Engineer: The target is NAD(P)H dehydrogenase (quinone) from Sphingobacteriaceae: MEKKNILVINGHPDKESFNQLIADRYIDTAVSFGANVRSLMLGELDFDPNLKYGYRKRMELEPDLLMALDNILWSDHLVWVHPLWWWSYPAVMKGFIDRLFLPTIAFESREDGSYNKLFSGRTARIICTADTSEEDYIEQYKGSAFLQLKEGTLEFCGITPVYTTYLSPIYQVGKERLDHYLEIVSKTAEEDIHRLNMSK

The starting nanobody, numbered sequentially, is: QVQLQESGGGLVQPGGSLRLSCAASGFNFRIKESYWVRQAPEKGLEWVSTIIWSDGSTYYKDSVKGRFTVSRDNAKNTLYLQMNSLKPEDAAQYYCATLALGERLGLYRGQGTQVTVSS

The two are predicted to dock like this:
Amino acid sequence: MEKKNILVINGHPDKESFNQLIADRYIDTAVSFGANVRSLMLGELDFDPNLKYGYRKRMELEPDLLMALDNILWSDHLVWVHPLWWWSYPAVMKGFIDRLFLPTIAFESREDGSYNKLFSGRTARIICTADTSEEDYIEQYKGSAFLQLKEGTLEFCGITPVYTTYLSPIYQVGKERLDHYLEIVSKTAEEDIHRLNMSK
Amino acid sequence: QVQLQESGGGLVQPGGSLRLSCAASGFNFRIKESYWVRQAPEKGLEWVSTIIWSDGSTYYKDSVKGRFTVSRDNAKNTLYLQMNSLKPEDAAQYYCATLALGERLGLYRGQGTQVTVSS
């Protein structure tokens, strides 16, 4: 059975965050179940997060962005780990998306108004950490970070299905609760690898 | 799979010219974008130019603008870099990288070609 390629992306700018522990646990579990795994720590990439000219003209793709693109194209499954900040994800992650998920790279228009989705053939999982309960996040704030990332970005570019894991609360919880979250992450990674191995 | 073959490197005097080529081959693919990058000894990779194949748009690092011209031949799936008025600081291993869509989108790289500038 051919090994599956997993890209784990930590969208938290701080490598000492709990998000990094989540990323590490997913990586370790996926490797233990036979996956090839690569990782990106977005806070450590050297790139300009500002899309200075919008779509008027192309900025260079810095070497770290070209490397990141190569990793996305190599992957069968992407894992996005991020905190819920202002009902969205961190600025460095938005900048990464703005600078890389561009026309001609991630999607292209057809003459009939439809889109070629250039990242198709891949699945994803979002692992979001938060203090707000999942119920309040969905009901009061419409799952806005998932709407942006899952539907508006990943699925638009052809990465589907996208699965979500929401871990709350994170602040002021005991070690036992955080260990439980990491156990959930391990089980989730095992499920993802099993599902990938069952597909063609 | 797309394979890239670079050629055209060599030794040139300051002020001279070279033309690099990067030929893409493979089954049933379409080139989206191509990039020239270079690496001098003990330095990191450095972007030189980009070409968008659909409309021919080109973009250059400031230090080469006006001296270098990137172009493509759609019929031959070949990328070119015309380098004029070469300076010692242009000496490097030059790589082409090409984003191409076959069954899936892929980023492909050649093995590089050496450009040496010496008096």

Analyst: Every structure and effect on binding here is computed rather than measured.

Engineer: Binder L105, in CDR3, rests against target L73. Is L105K likely to reinforce the interaction?

Analyst: No, it likely undermines it severely. Lysine hydrogen-bonds to target S120 but gives up L73, and binder K32 loses its packing with target T104. A charge probably suits this hydrophobic spot poorly.

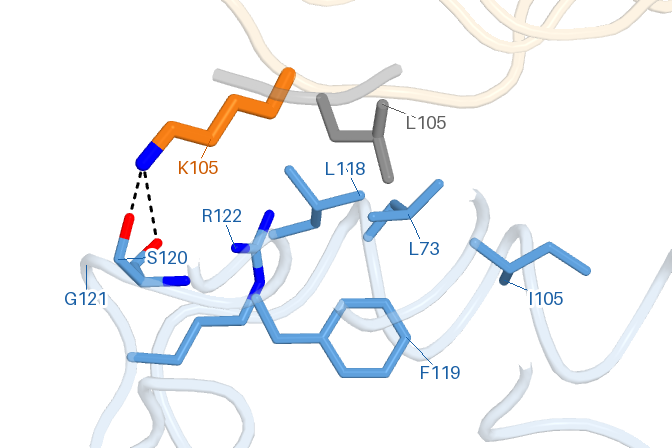
L105K near target L73, L118 and S120, with the old side chain gray, the new one orange and target residues blue. Only one of the repeated predictions is pictured each time, with dashes for its possible hydrogen bonds; some don't hold up in repeat predictions, and the text doesn't count them.

Engineer: L99, also in CDR3, lies against target I105. With L99K as the only difference, would binding stay the same?

Analyst: No, predicted binding would fall sharply. This candidate has no reliable pose, so the cost of burying a charge is only a plausible explanation.

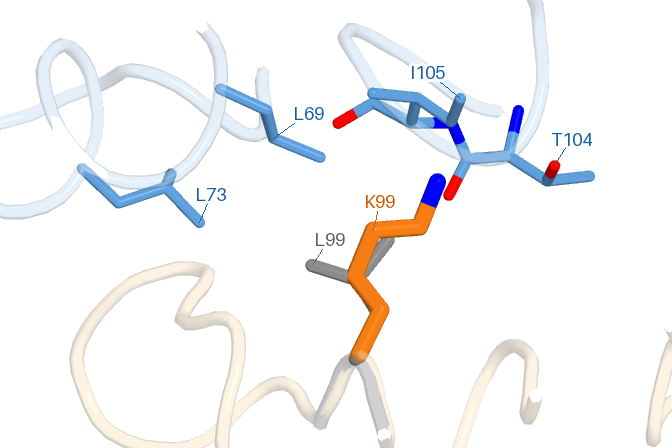
L99K laid onto the earlier design's pose, near target L73, T104 and I105.

Engineer: CDR3's R104 forms a salt bridge with target D76 but sits near the positive target R122. Does R104N bind more tightly than the working design?

Analyst: No, predicted binding is weaker. Asparagine holds no lasting contact, suggesting that the bridge is worth more than relief from repulsion.

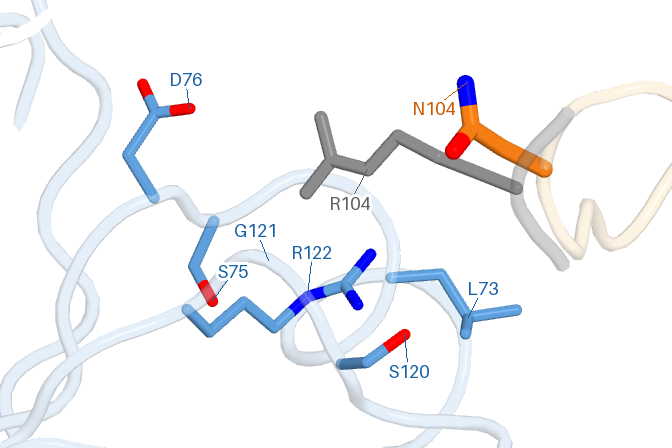
R104N beside target S75, D76 and R122.

Engineer: K32, in CDR1, touches target T104 and pairs with target E108. How does K32Y fare?

Analyst: Far worse in the prediction, with no dependable placement on the target. Tyrosine removes the charge, and its ring may be too bulky here.

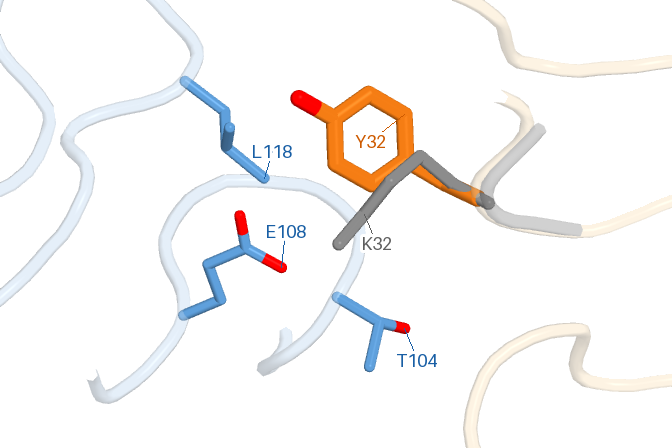
K32Y laid onto the earlier design's pose, near target T104, E108 and L118.

Engineer: Returning to binder R104 and its bridge to target D76, what consequence does R104H have?

Analyst: Modelled binding becomes weaker. Histidine makes no persistent contact and is probably too short and too seldom charged to replace arginine.

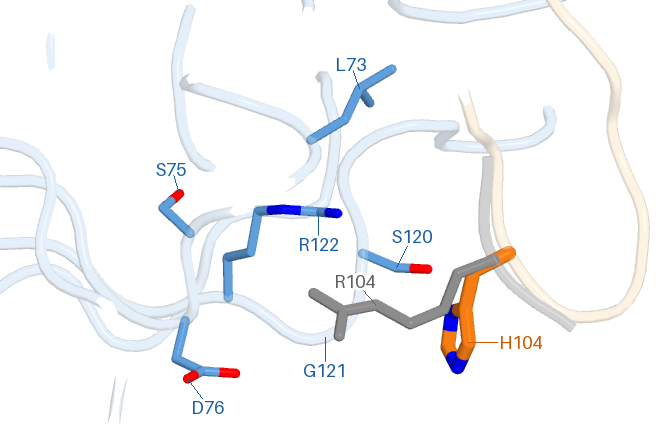
R104H beside target S75, D76 and R122.

Engineer: CDR1's Y35 sits against target L61 and L66. Is Y35L likely to strengthen the interaction?

Analyst: No, it likely weakens it. Leucine only grazes L66, apparently lacking the ring's reach. Elsewhere, binder L105 gains target L118, but binder K32 loses target T104, and binder K65 approaches the like-charged target K57.

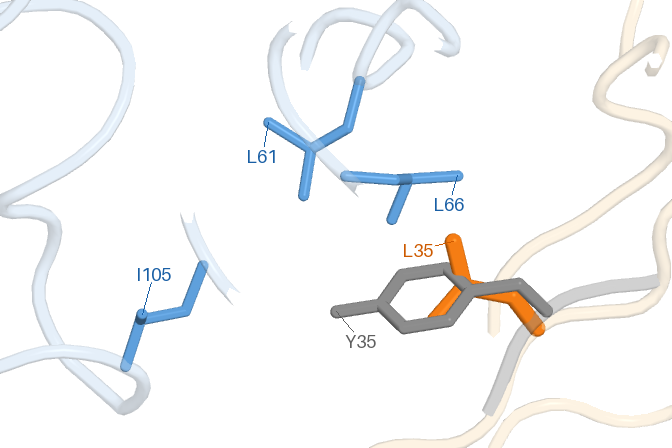
Y35L beside target L61, L66 and I105.

Engineer: N28, in CDR1, has no stable contact with the target. If N28T were the only change, would binding remain the same?

Analyst: No, it is predicted to increase, so N28T enters the working design. Threonine makes no stable contact either, leaving the gain unexplained.

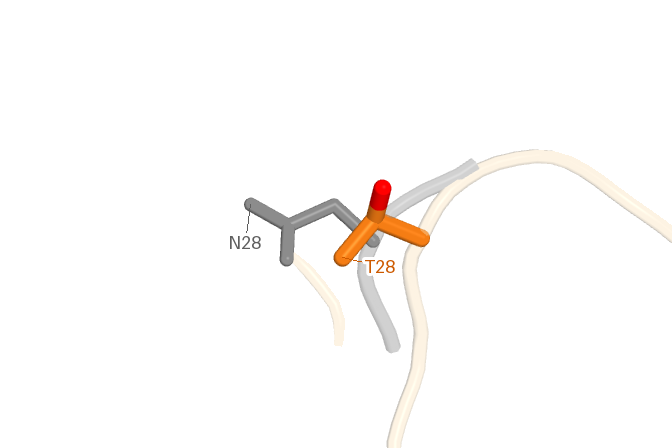
N28T, with no target residue close enough to be drawn.

Engineer: In this working design, binder R104 remains near target R122 but shows no bridge to D76. Does R104D bind more tightly?

Analyst: No, predicted binding is much weaker, and no trustworthy pose emerges. Aspartate might complement R122, but it is short and could be repelled by target D76.

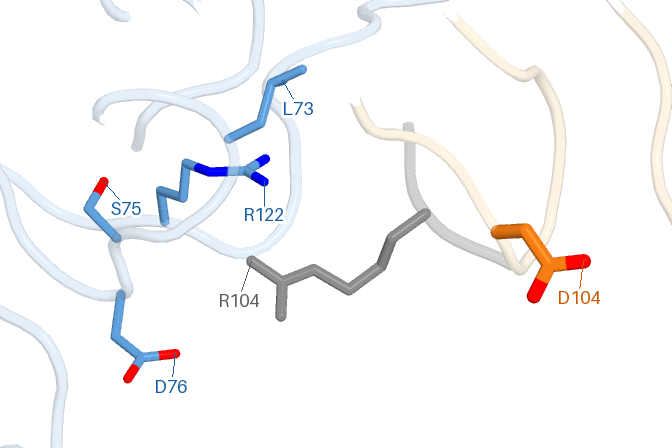
R104D laid onto the earlier design's pose, near target D76 and R122.

Engineer: CDR3's L107 contacts L66 and D70 on a target helix. How does the L107Y candidate fare?

Analyst: It is predicted to fare worse. Tyrosine keeps both contacts, while binder Y59 loses target K57. The larger ring may shift the binder without adding anything useful.

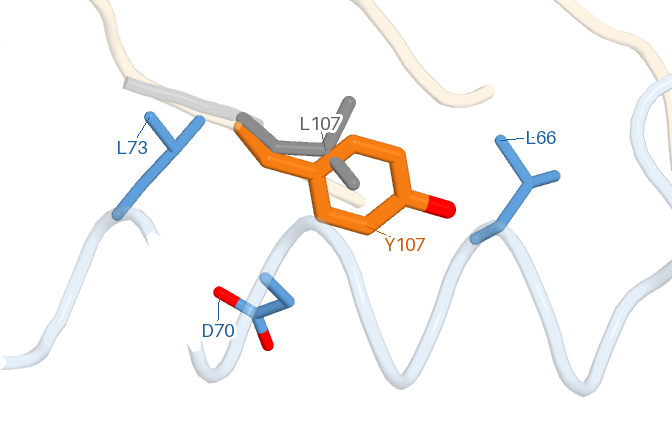
L107Y beside target L66, D70 and L73.

Engineer: Binder R104 still neighbours target R122. What does R104Y do to binding?

Analyst: Computed binding becomes much weaker, and the pose is uncertain. Together with the other replacements, this suggests that the site needs arginine's reach and positive charge.

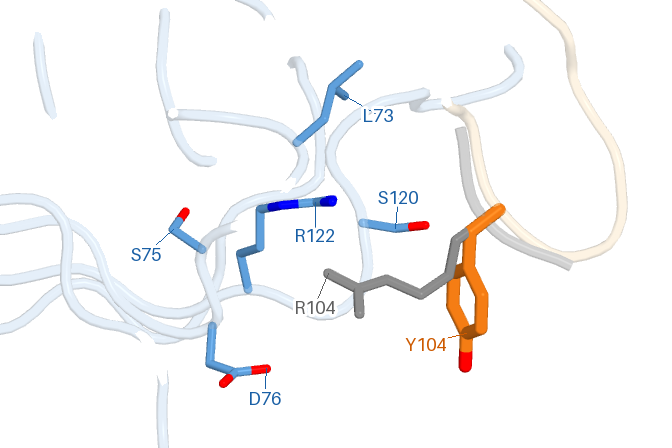
R104Y beside target S75, D76 and R122.

Engineer: Binder L105 leans on target L73. Is L105I likely to reinforce the interaction?

Analyst: No, it likely undermines it greatly. Isoleucine contacts target L118 in place of L73. Lysine also loses L73, so leucine's shape probably matters as well as its hydrophobicity.

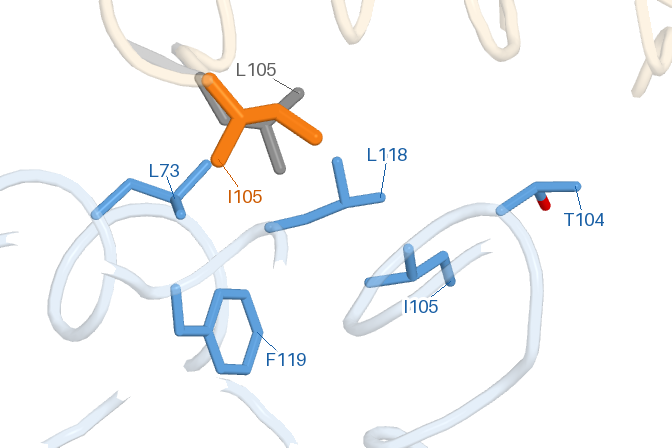
L105I beside target L73, L118 and F119.

Engineer: Binder K32 still touches target T104 and bridges to E108. With K32L alone, would binding stay the same?

Analyst: No, it is expected to increase, and K32L is carried forward. Leucine trades those contacts for target L118. Binder E33 now packs against target T104, binder L105 reaches target F119, and binder R104 regains target D76. A better nonpolar fit seems to outweigh the lost bridge.

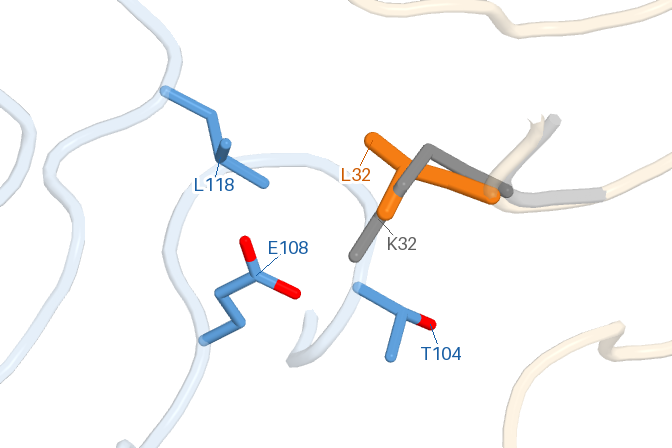
K32L beside target T104, E108 and L118.

Engineer: L101, in CDR3, only brushes target L118. Does L101I bind more tightly than the working design?

Analyst: No, predicted binding is essentially unchanged, so leucine stays. Isoleucine touches L118 just as lightly, which may be why branching matters little here.

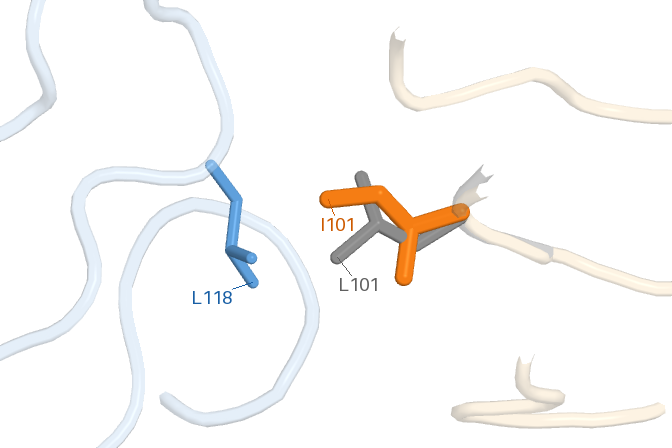
L101I beside target L118.

Engineer: Binder L32 now rests on target L118. How does L32R compare?

Analyst: It fares far worse in the prediction. Arginine bridges to target E108, lies against target T104 and hydrogen-bonds to its backbone. However, binder E33 loses its packing with T104, binder R104 its hydrogen bond to the target S75 backbone, and binder L105 its contact with L118. Like tyrosine, arginine may be too large to let the surrounding interface settle.

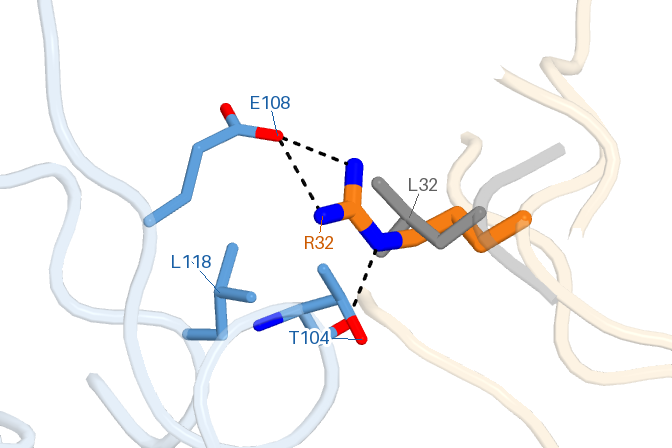
L32R beside target T104, E108 and L118.

Engineer: CDR2's I52 lightly touches target R58 and T104. What consequence does the I52Q mutation have?

Analyst: Modelled binding weakens. Glutamine keeps those faint contacts, but binder E33 loses target I105. Isoleucine may help hold nearby side chains in place.

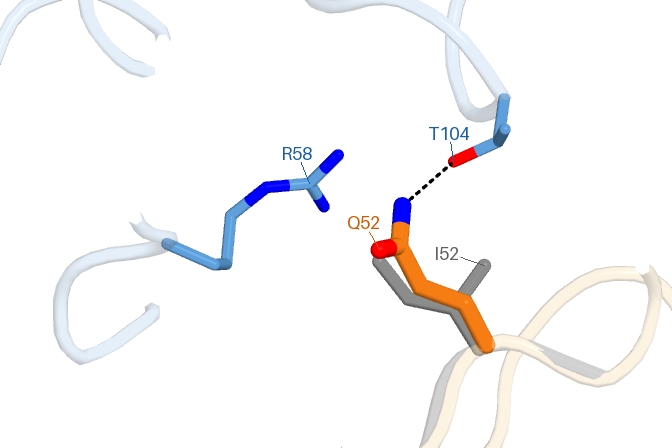
I52Q beside target R58 and T104.

Engineer: G106, in CDR3, hardly reaches target L73. Is G106Y likely to reinforce the interaction?

Analyst: Yes, it likely does, and it joins the working design. Tyrosine packs against L73. Binder W47 gains target L61, while binder R104 packs against target R122 and the backbone of binder L105 hydrogen-bonds to that same residue. The ring probably fills space that glycine leaves empty and may steady the loop.

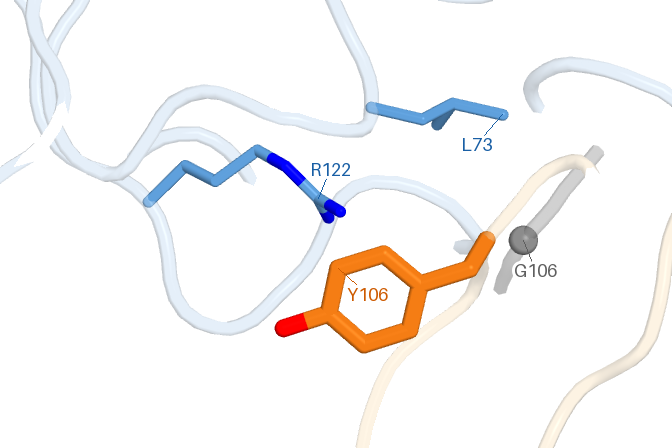
G106Y beside target L73 and R122.

Engineer: Which design comes out best overall?

Analyst: The one carrying N28T, K32L and G106Y. It is predicted to bind far better than the start, with a confidently modelled interface: QVQLQESGGGLVQPGGSLRLSCAASGFTFRILESYWVRQAPEKGLEWVSTIIWSDGSTYYKDSVKGRFTVSRDNAKNTLYLQMNSLKPEDAAQYYCATLALGERLYLYRGQGTQVTVSS

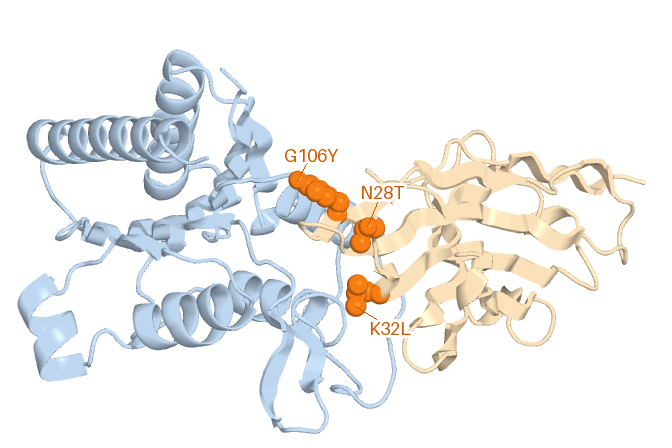
The final complex, with the target pale blue, the binder pale orange and the side chains of T28, L32 and Y106 as orange spheres.

Engineer: What does this target want from a binder?

Analyst: The predictions favor closely fitted hydrophobic side chains over target L73, I105, L118 and F119, supplied by leucines at binder positions 32, 99 and 105 and tyrosine at 106. Around target L66, they favor binder Y35 and L107. They also prefer binder I52 to glutamine and, for no evident reason, T28 to asparagine.

Among polar contacts, they favor arginine at binder 104, facing target S75 and D76 despite nearby R122. Binder R30, E33 and K61 form modelled salt bridges with target E108, R58 and E60 respectively, though no candidate tests them.

The predictions argue against lysine at binder 99 or 105, isoleucine at 105, larger residues at 32 or 107, shrinking Y35 and replacing R104. A new hydrogen bond or salt bridge appears to be poor compensation when the surrounding packing is lost.